Shaping a minibinder against a bacterial GIY-YIG domain-containing protein

A glutamine near the end of an alanine-rich helix marks this site on the target, a bacterial GIY-YIG domain-containing protein. Loops and a short stretch of strand add a proline and several charged side chains.

The target sequence is: MYYIYMLRCKDGSLYTGYTNDVAARLAKHQAGEAAKYTRAKLPVELVYQEEFESKSEAMKREAAIKKLSKREKEELVK

The starting binder, 80 residues long, is: QEEEEEEEEEARAIIRQASITFQIAARTIKRARAKGNIKKARATIKAVRKMVRNIRRILSKADPKYSRFFERLVRDFFSQ

The predicted pose of the binder on its target:
């Protein structure tokens, strides 16, 4: 199983990623070892996730989410 | 002072998000072990240890009460 996820950063911004292990990825973000963007804005909060059968589907969804406006992303995390 | 209140809020937020991460990790590890996926369980534990190390460093700069509370969370997670 693969997942897309969204993190609320300390500055209020949203980060989008994908993973096959949400717990490990989230812990890596909190450790400051996942991405430069989130490392500067810890702590992060998991606010959204979707499950997919394949990596390809998760990657397509991640790309689609990255094209959304901030308002559209905020609608997903309600 | 406003700056001290912000530092207290940051410490509480870090601990809150760590607690949530521990809960998600515990479920993931339990499911992985039930399926015989030992590599996944170990990878999750390794990532949690890295998070713990970073949070200890951050909280060392804050009121000691936060470190004491955080260590209780750590102890509870690893006693499972």
């Amino acid at each position: 199983m693969y997942y897309i996820y969204m993190l609320r950063c300390k500055d209020g911004s949203l980060y989008t990623g994908y993973t096959n292990d949400v717990a490990a990825r989230l812990a890596k973000h909190q450790a400051g070892e996942a991405a430069k963007y989130t490392r500067a804005k810890l702590p992060v909060e998991l606010v959204y996730q979707e499950e997919f059968e394949s990596k390809s589907e998760a990657m397509k969804r991640e790309a689609a989410i990255k094209k959304l406006s901030k308002r559209e992303k905020e609608e997903l995390v309600k | 002072q406003e700056e001290e209140e912000e530092e207290e809020e940051e410490a509480r937020a870090i601990i809150r998000q760590a607690s949530i991460t521990f809960q998600i990790a515990a479920r993931t590890i339990k499911r992985a072990r039930a399926k015989g996926n030992i590599k996944k369980a170990r990878a999750t534990i390794k990532a949690v240890r890295k998070m713990v190390r970073n949070i200890r460093r951050i909280l060392s700069k804050a009121d000691p009460k936060y470190s004491r509370f955080f260590e209780r969370l750590v102890r509870d997670f690893f006693s499972q």

The binder's first helix lays Ile14 against target Pro43, Gln17 along target Pro43, Val44 and Glu45, Thr21 against target Leu26 and Ala27, and Ile24 and Thr28 over target Ala23. Its second helix runs from target Asp21 to that glutamine, Gln30, and on to target Glu33.

All structures and binding effects here are computed, not measured, and reflect how a structure prediction rates the interface. Each round makes one or more replacements in the baseline, the best binder so far.

1. Q: What does p.Lys65Glu do in the binder's third helix? A: Predicted affinity is essentially unchanged, and the baseline stays. Neither lysine nor glutamate makes a lasting contact with the target here, which probably explains why reversing the charge matters so little.

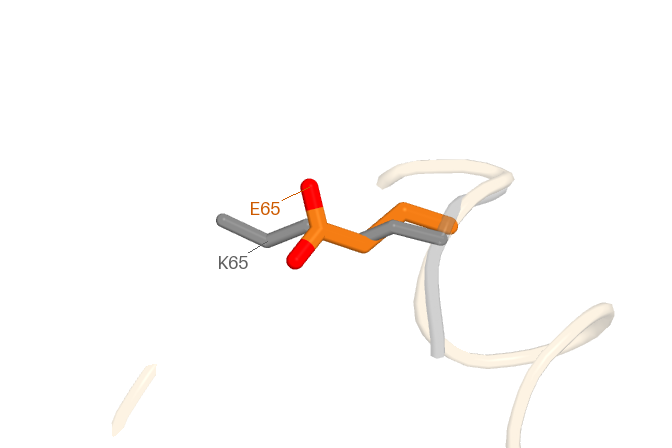
The p.Lys65Glu site has no target residue near enough to draw; close-ups show the old side chain in gray, the new in orange and any target residues in blue. Here and below, any dashes link polar atoms that lie close in one sampled model; the discussion ignores those that don't recur across predictions.

2. Q: How does p.Ile55Phe fare in the second helix? A: Predicted affinity increases greatly, and Phe55 enters the baseline. Isoleucine has no stable partner on the target, whereas phenylalanine rests against target Gln30. The longer, flat ring plausibly reaches a surface that the branched side chain cannot. Binder Met51 loses its contact with target Ala27, but the gain appears to outweigh that loss.

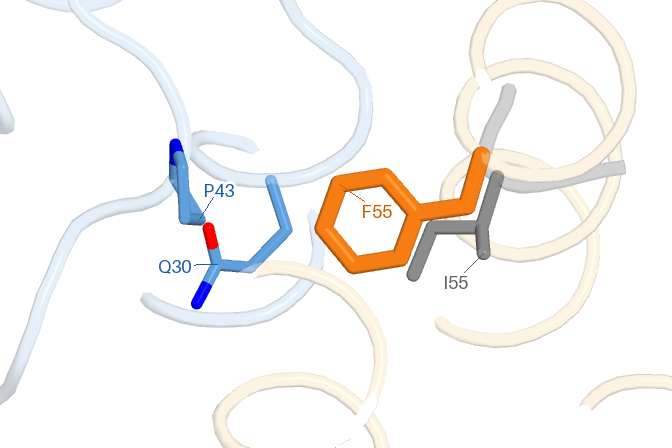
Here p.Ile55Phe appears with target Gln30 and Pro43.

3. Q: What follows from p.Val48Tyr, also in the second helix? A: The modelled interface deteriorates sharply, so valine stays. Val48 only grazes target Ala27, and with tyrosine the binder can no longer be placed reliably. A light contact need not mean spare room: the phenol ring may be too large for the space beside the target helix.

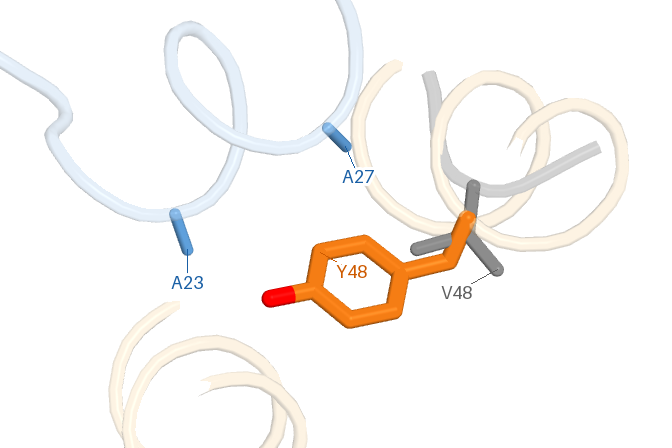
Target Ala23 and Ala27 are drawn beside p.Val48Tyr.

4. Q: Does p.Ile24Leu, in the first helix, make a difference? A: The variant scores about level with the baseline and is not kept. Leucine preserves the contact with target Ala23 and adds one with target Val22. These equally sized hydrophobic side chains seem to serve similarly, and an added contact is not automatically a gain.

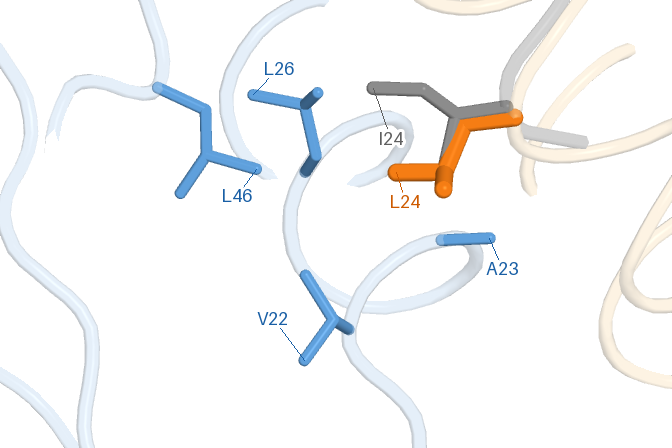
The view of p.Ile24Leu includes target Val22, Ala23, Leu26 and Leu46.

5. Q: What happens with p.Met51Glu, midway along the second helix? A: Computed binding goes down steeply, and methionine is retained. Met51 lies against target Gln30, while the glutamate variant has no dependable placement. A likely reason is that a flexible, nonpolar side chain suits this sheltered spot, where a carboxylate would shed water without adequate compensation.

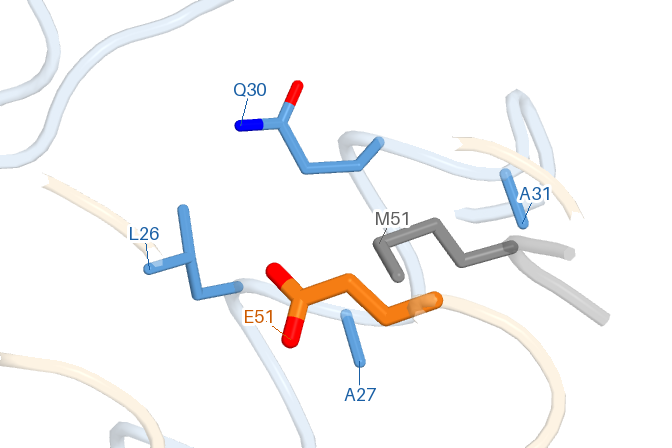
Target Leu26, Ala27, Gln30 and Ala31 accompany p.Met51Glu.

6. Q: How does the binder respond to p.Gln17Leu + p.Val48Arg, in its first and second helices? A: The predicted effect is strongly negative, and both are dropped. In the baseline, Gln17 lines target Pro43, Val44 and Glu45, and Val48 brushes target Ala27. The variant's binding geometry is uncertain. Losing the polar amide could hurt, as could crowding position 48 with a long, charged side chain, but this round cannot separate them.

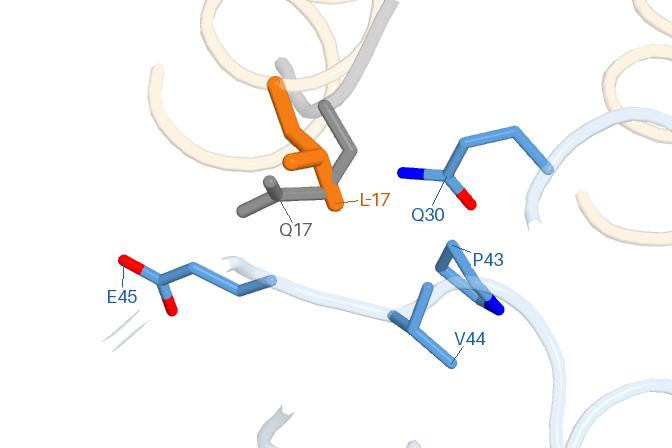
Here p.Gln17Leu is shown with target Gln30, Pro43, Val44 and Glu45.

7. Q: What does p.Gln17Arg do by itself? A: Predicted affinity decreases greatly, so glutamine stays. Arginine still touches target Pro43, Val44 and Glu45 and adds a salt bridge to that glutamate, while binder Met51 regains target Ala27. These contacts do not explain the decline, a reminder that an attractive charge pair can appear in a poorer design.

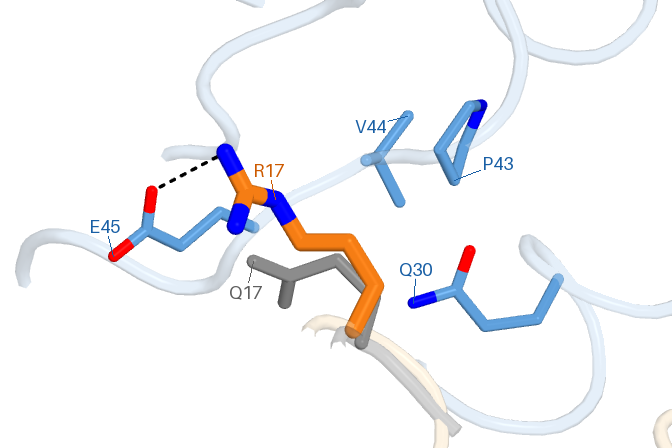
Target Gln30, Pro43, Val44 and Glu45 are drawn around p.Gln17Arg.

8. Q: And what of p.Gln17Asp, with the opposite charge? A: It scores far below the baseline and is set aside. Glutamine's contacts along target Pro43 to Glu45 give way to an unresolved arrangement. Aspartate is shorter and may be repelled by target Glu45. Since arginine also does badly, the position seems to prefer glutamine's particular reach and neutral amide.

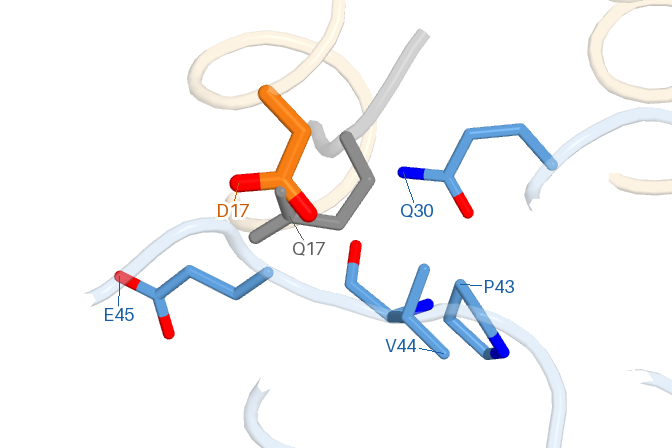
The close-up of p.Gln17Asp includes target Gln30, Pro43, Val44 and Glu45.

9. Q: What comes of p.Ala47Tyr in the second helix? A: The modelled interface deteriorates markedly, and alanine remains. Ala47 sits against target Ala24, whereas tyrosine meets target Ala27 and Lys28, and the hydrogen bond from binder Thr44 to target Asp21 disappears. Facing alanines let helices approach closely, so the ring probably disturbs that fit.

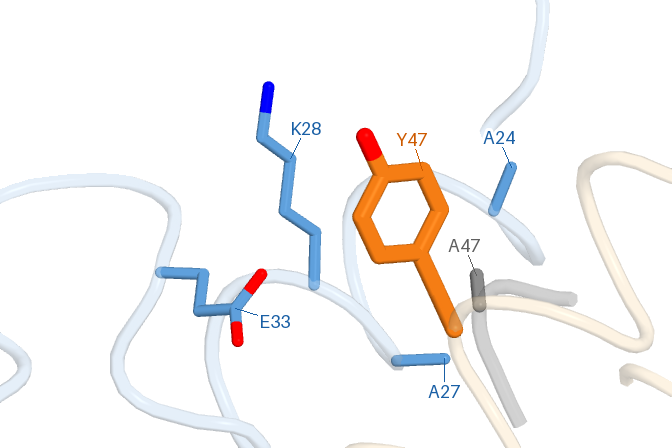
Target Ala24, Ala27, Lys28 and Glu33 appear with p.Ala47Tyr.

10. Q: Where does p.Lys50Ala + p.Phe69Glu, in the second and third helices, leave the design? A: Computed binding goes up, and both replacements join the baseline. Lys50 lies against target Glu33 and forms a salt bridge with it, while alanine only skims target Ala31 and Glu33. Position 69 has no persistent target contact before or after. The contacts offer no clear cause, and neither replacement can take the credit alone, but the salt bridge is evidently dispensable in this combination.

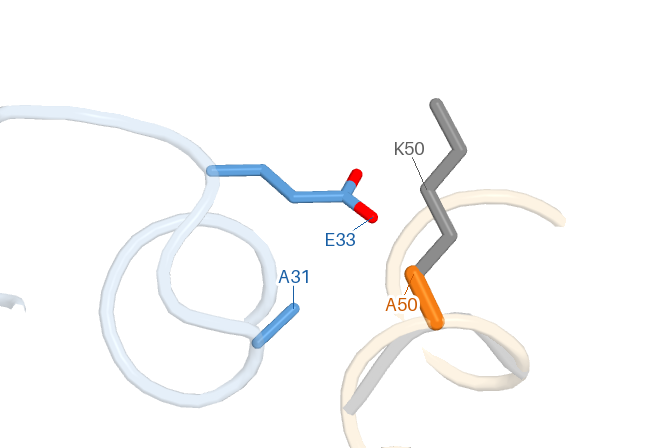
Here p.Lys50Ala is drawn with target Ala31 and Glu33.

11. Q: What is the effect of p.Lys35Ala, late in the first helix? A: Predicted affinity holds steady, and the baseline keeps lysine. Neither side chain engages the target consistently, so trimming this one presumably takes nothing from the interface.

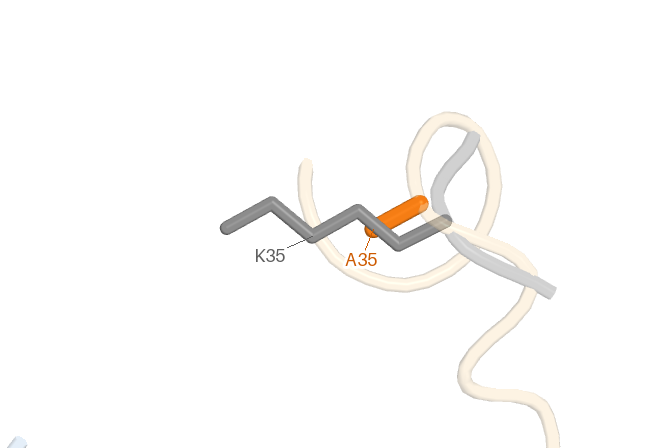
The view of p.Lys35Ala has no target residue within drawing range.

12. Q: How does p.Ala25Leu + p.Asn54Lys play out across the first two helices? A: Computed binding goes down a long way, and neither is kept. Binder Ala25 lightly meets target Ala23, while binder Asn54 hydrogen-bonds to the backbone of target Gln30 and rests on target Ala31. The variant finds no convincing position on the target. Leucine may crowd the target helix, or lysine may be too long to preserve the hydrogen bond, or both.

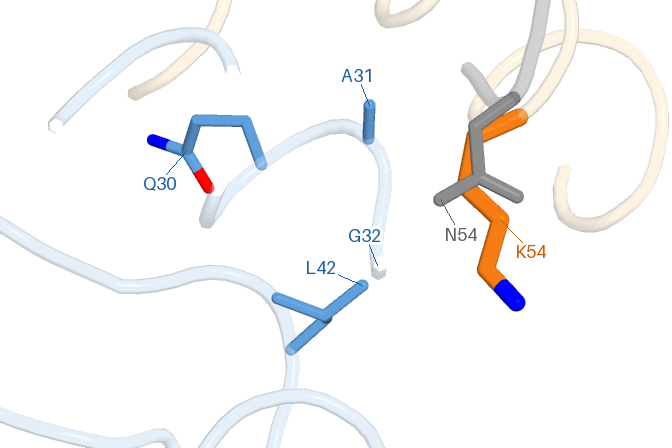
Target Gln30, Ala31, Gly32 and Leu42 are shown with p.Asn54Lys.

13. Q: What does p.Thr44Phe + p.Phe55Gln do along the second helix? A: The pair scores far below the baseline and is discarded. The baseline has Thr44 hydrogen-bonded to target Asp21 and Phe55 against target Gln30; the variant's contacts cannot be assigned with confidence. One replacement removes a hydroxyl suited to a carboxylate, and the other removes the ring gained in round 2. Either loss could be responsible.

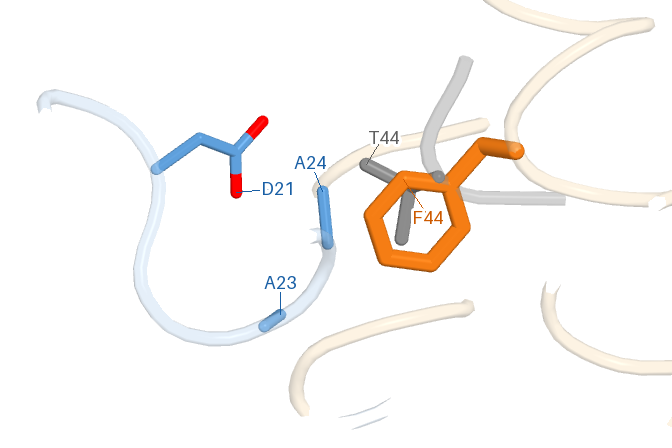
The close-up of p.Thr44Phe includes target Asp21, Ala23 and Ala24.

14. Q: What about p.Ala13Tyr + p.Arg53Glu, in the first and second helices? A: Predicted affinity decreases, and the baseline stands. Tyrosine touches target Pro43, as Ala13 does by this stage, while glutamate loses arginine's faint contact with target Glu33. Binder Phe55 gains target Pro43, but binder Gln17 loses target Val44. The ring may shift the local packing, or the new carboxylate may repel target Glu33; their shares are unknown.

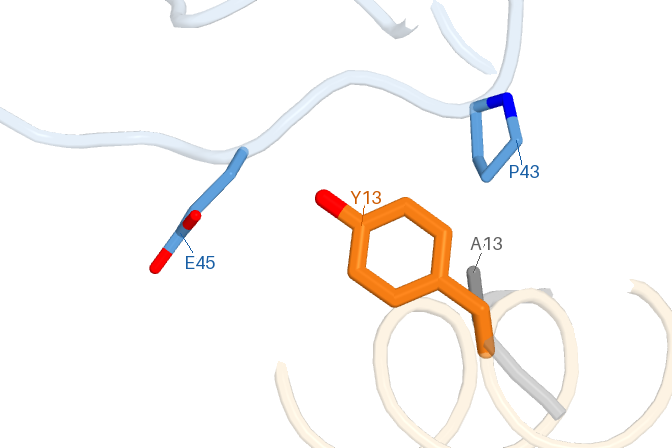
Target Pro43 and Glu45 accompany p.Ala13Tyr.

15. Q: How does p.Ile29Val + p.Ser67Gln fare in the first and third helices? A: The predicted effect is neutral, and neither is carried forward. Old and new side chains alike lack a regular target partner, which fits the unchanged result.

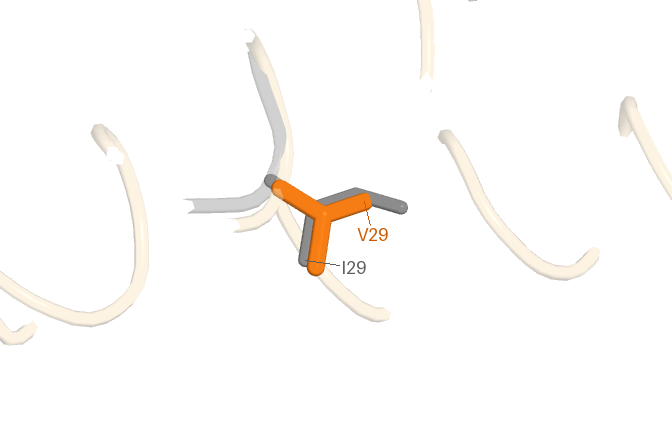
Here p.Ile29Val appears with no target residue close enough to show.

16. Q: What follows from p.Ile24Phe + p.Asn54Glu, in the first two helices? A: The modelled interface deteriorates severely, so both are dropped. Binder Ile24 covers target Ala23 and binder Asn54 bonds to the backbone of target Gln30, but the variant yields no trustworthy arrangement. Phenylalanine adds bulk, and glutamate lacks asparagine's hydrogen-bond donor. Together with round 12, this casts suspicion on changing Asn54, though neither round isolates it.

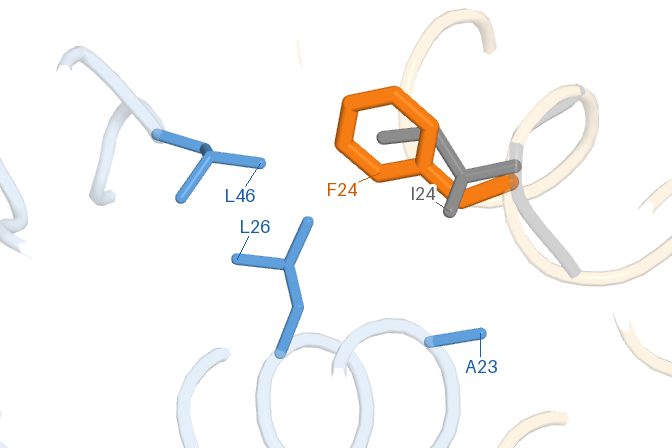
Overlaid on the earlier design's pose, p.Ile24Phe is shown with target Ala23, Leu26 and Leu46.

17. Q: What does p.Ile24Leu do now that the baseline carries Ala50 and Glu69? A: Computed binding is again about the same, and isoleucine stays. Leucine keeps target Ala23, this time without adding target Val22, and binder Ala13 loses its contact with target Pro43. The two isomers appear interchangeable in both backgrounds.

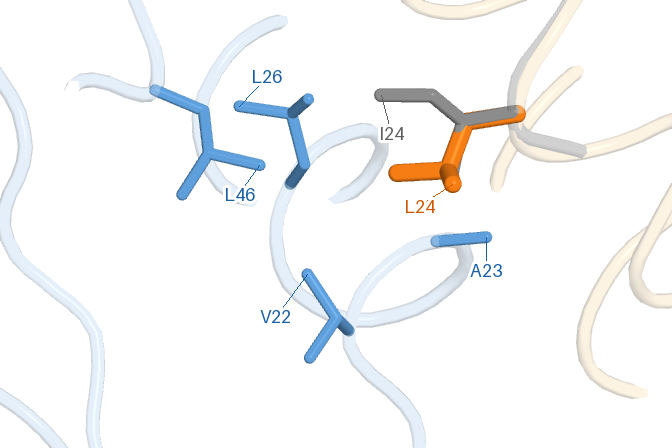
Target Val22, Ala23, Leu26 and Leu46 are drawn around p.Ile24Leu.

18. Q: What happens with p.Lys40Phe + p.Met51His in the second helix? A: Predicted affinity decreases sharply, and the pair is not kept. Lys40 lies against target Asp21 and Met51 against target Gln30, whereas the variant cannot be positioned with any certainty. Phenylalanine removes a positive charge beside an acid, and histidine is more rigid and polar than methionine. Round 5 makes position 51 a plausible cause without clearing position 40.

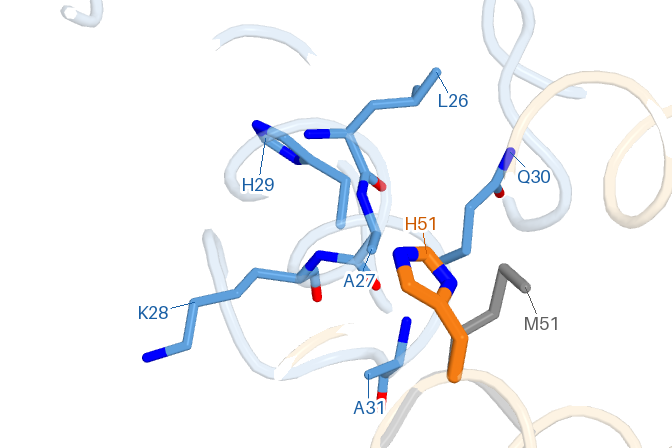
Overlaid on the earlier design's pose, p.Met51His appears with target Leu26 through Ala31.

19. Q: Does p.Lys30Arg, in the first helix, alter the picture? A: It scores roughly level with the baseline and is not adopted. The positive charge is preserved and neither side chain holds on to the target, so the interface probably sees little difference.

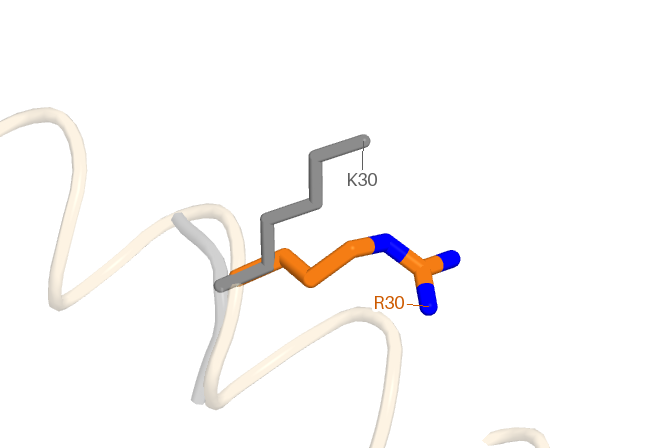
The p.Lys30Arg site is shown with no target residue near enough to include.

The best design is the baseline from round 10, carrying p.Lys50Ala + p.Ile55Phe + p.Phe69Glu. It scores far above the starting binder, and its interface is predicted with confidence.

Its sequence is: QEEEEEEEEEARAIIRQASITFQIAARTIKRARAKGNIKKARATIKAVRAMVRNFRRILSKADPKYSREFERLVRDFFSQ

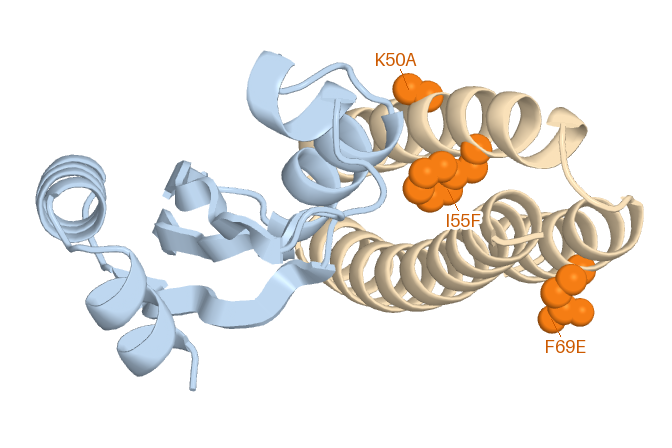
The whole final complex shows the target in pale blue, the binder in pale orange and side chains that differ from the start as orange spheres.

For this target, the predictions favor two binder helices fitted closely around the alanine-rich helix, with nonpolar side chains against target Gln30. Binder Phe55 gives the clearest gain, alongside a flexible Met51. They also favor a neutral Gln17 along target Pro43 to Glu45, a small Ala47 opposite target Ala24, a compact Val48 near target Ala27, and isoleucine or leucine at binder position 24 over target Ala23.

The favored design retains short hydrogen-bonding side chains, Thr44 for target Asp21 and Asn54 for the backbone of target Gln30, although the evidence for each comes from paired replacements. Binder Glu10, Ile14, Thr21 and Thr28 also contact the target but remain untested.

The predictions argue against bulk at binder positions 47 and 48, either charge at 17, and an acid at 51. Changes confined to positions away from the target do little. Salt bridges are a poor guide here, since one appears in a much poorer variant and another is absent from the best design.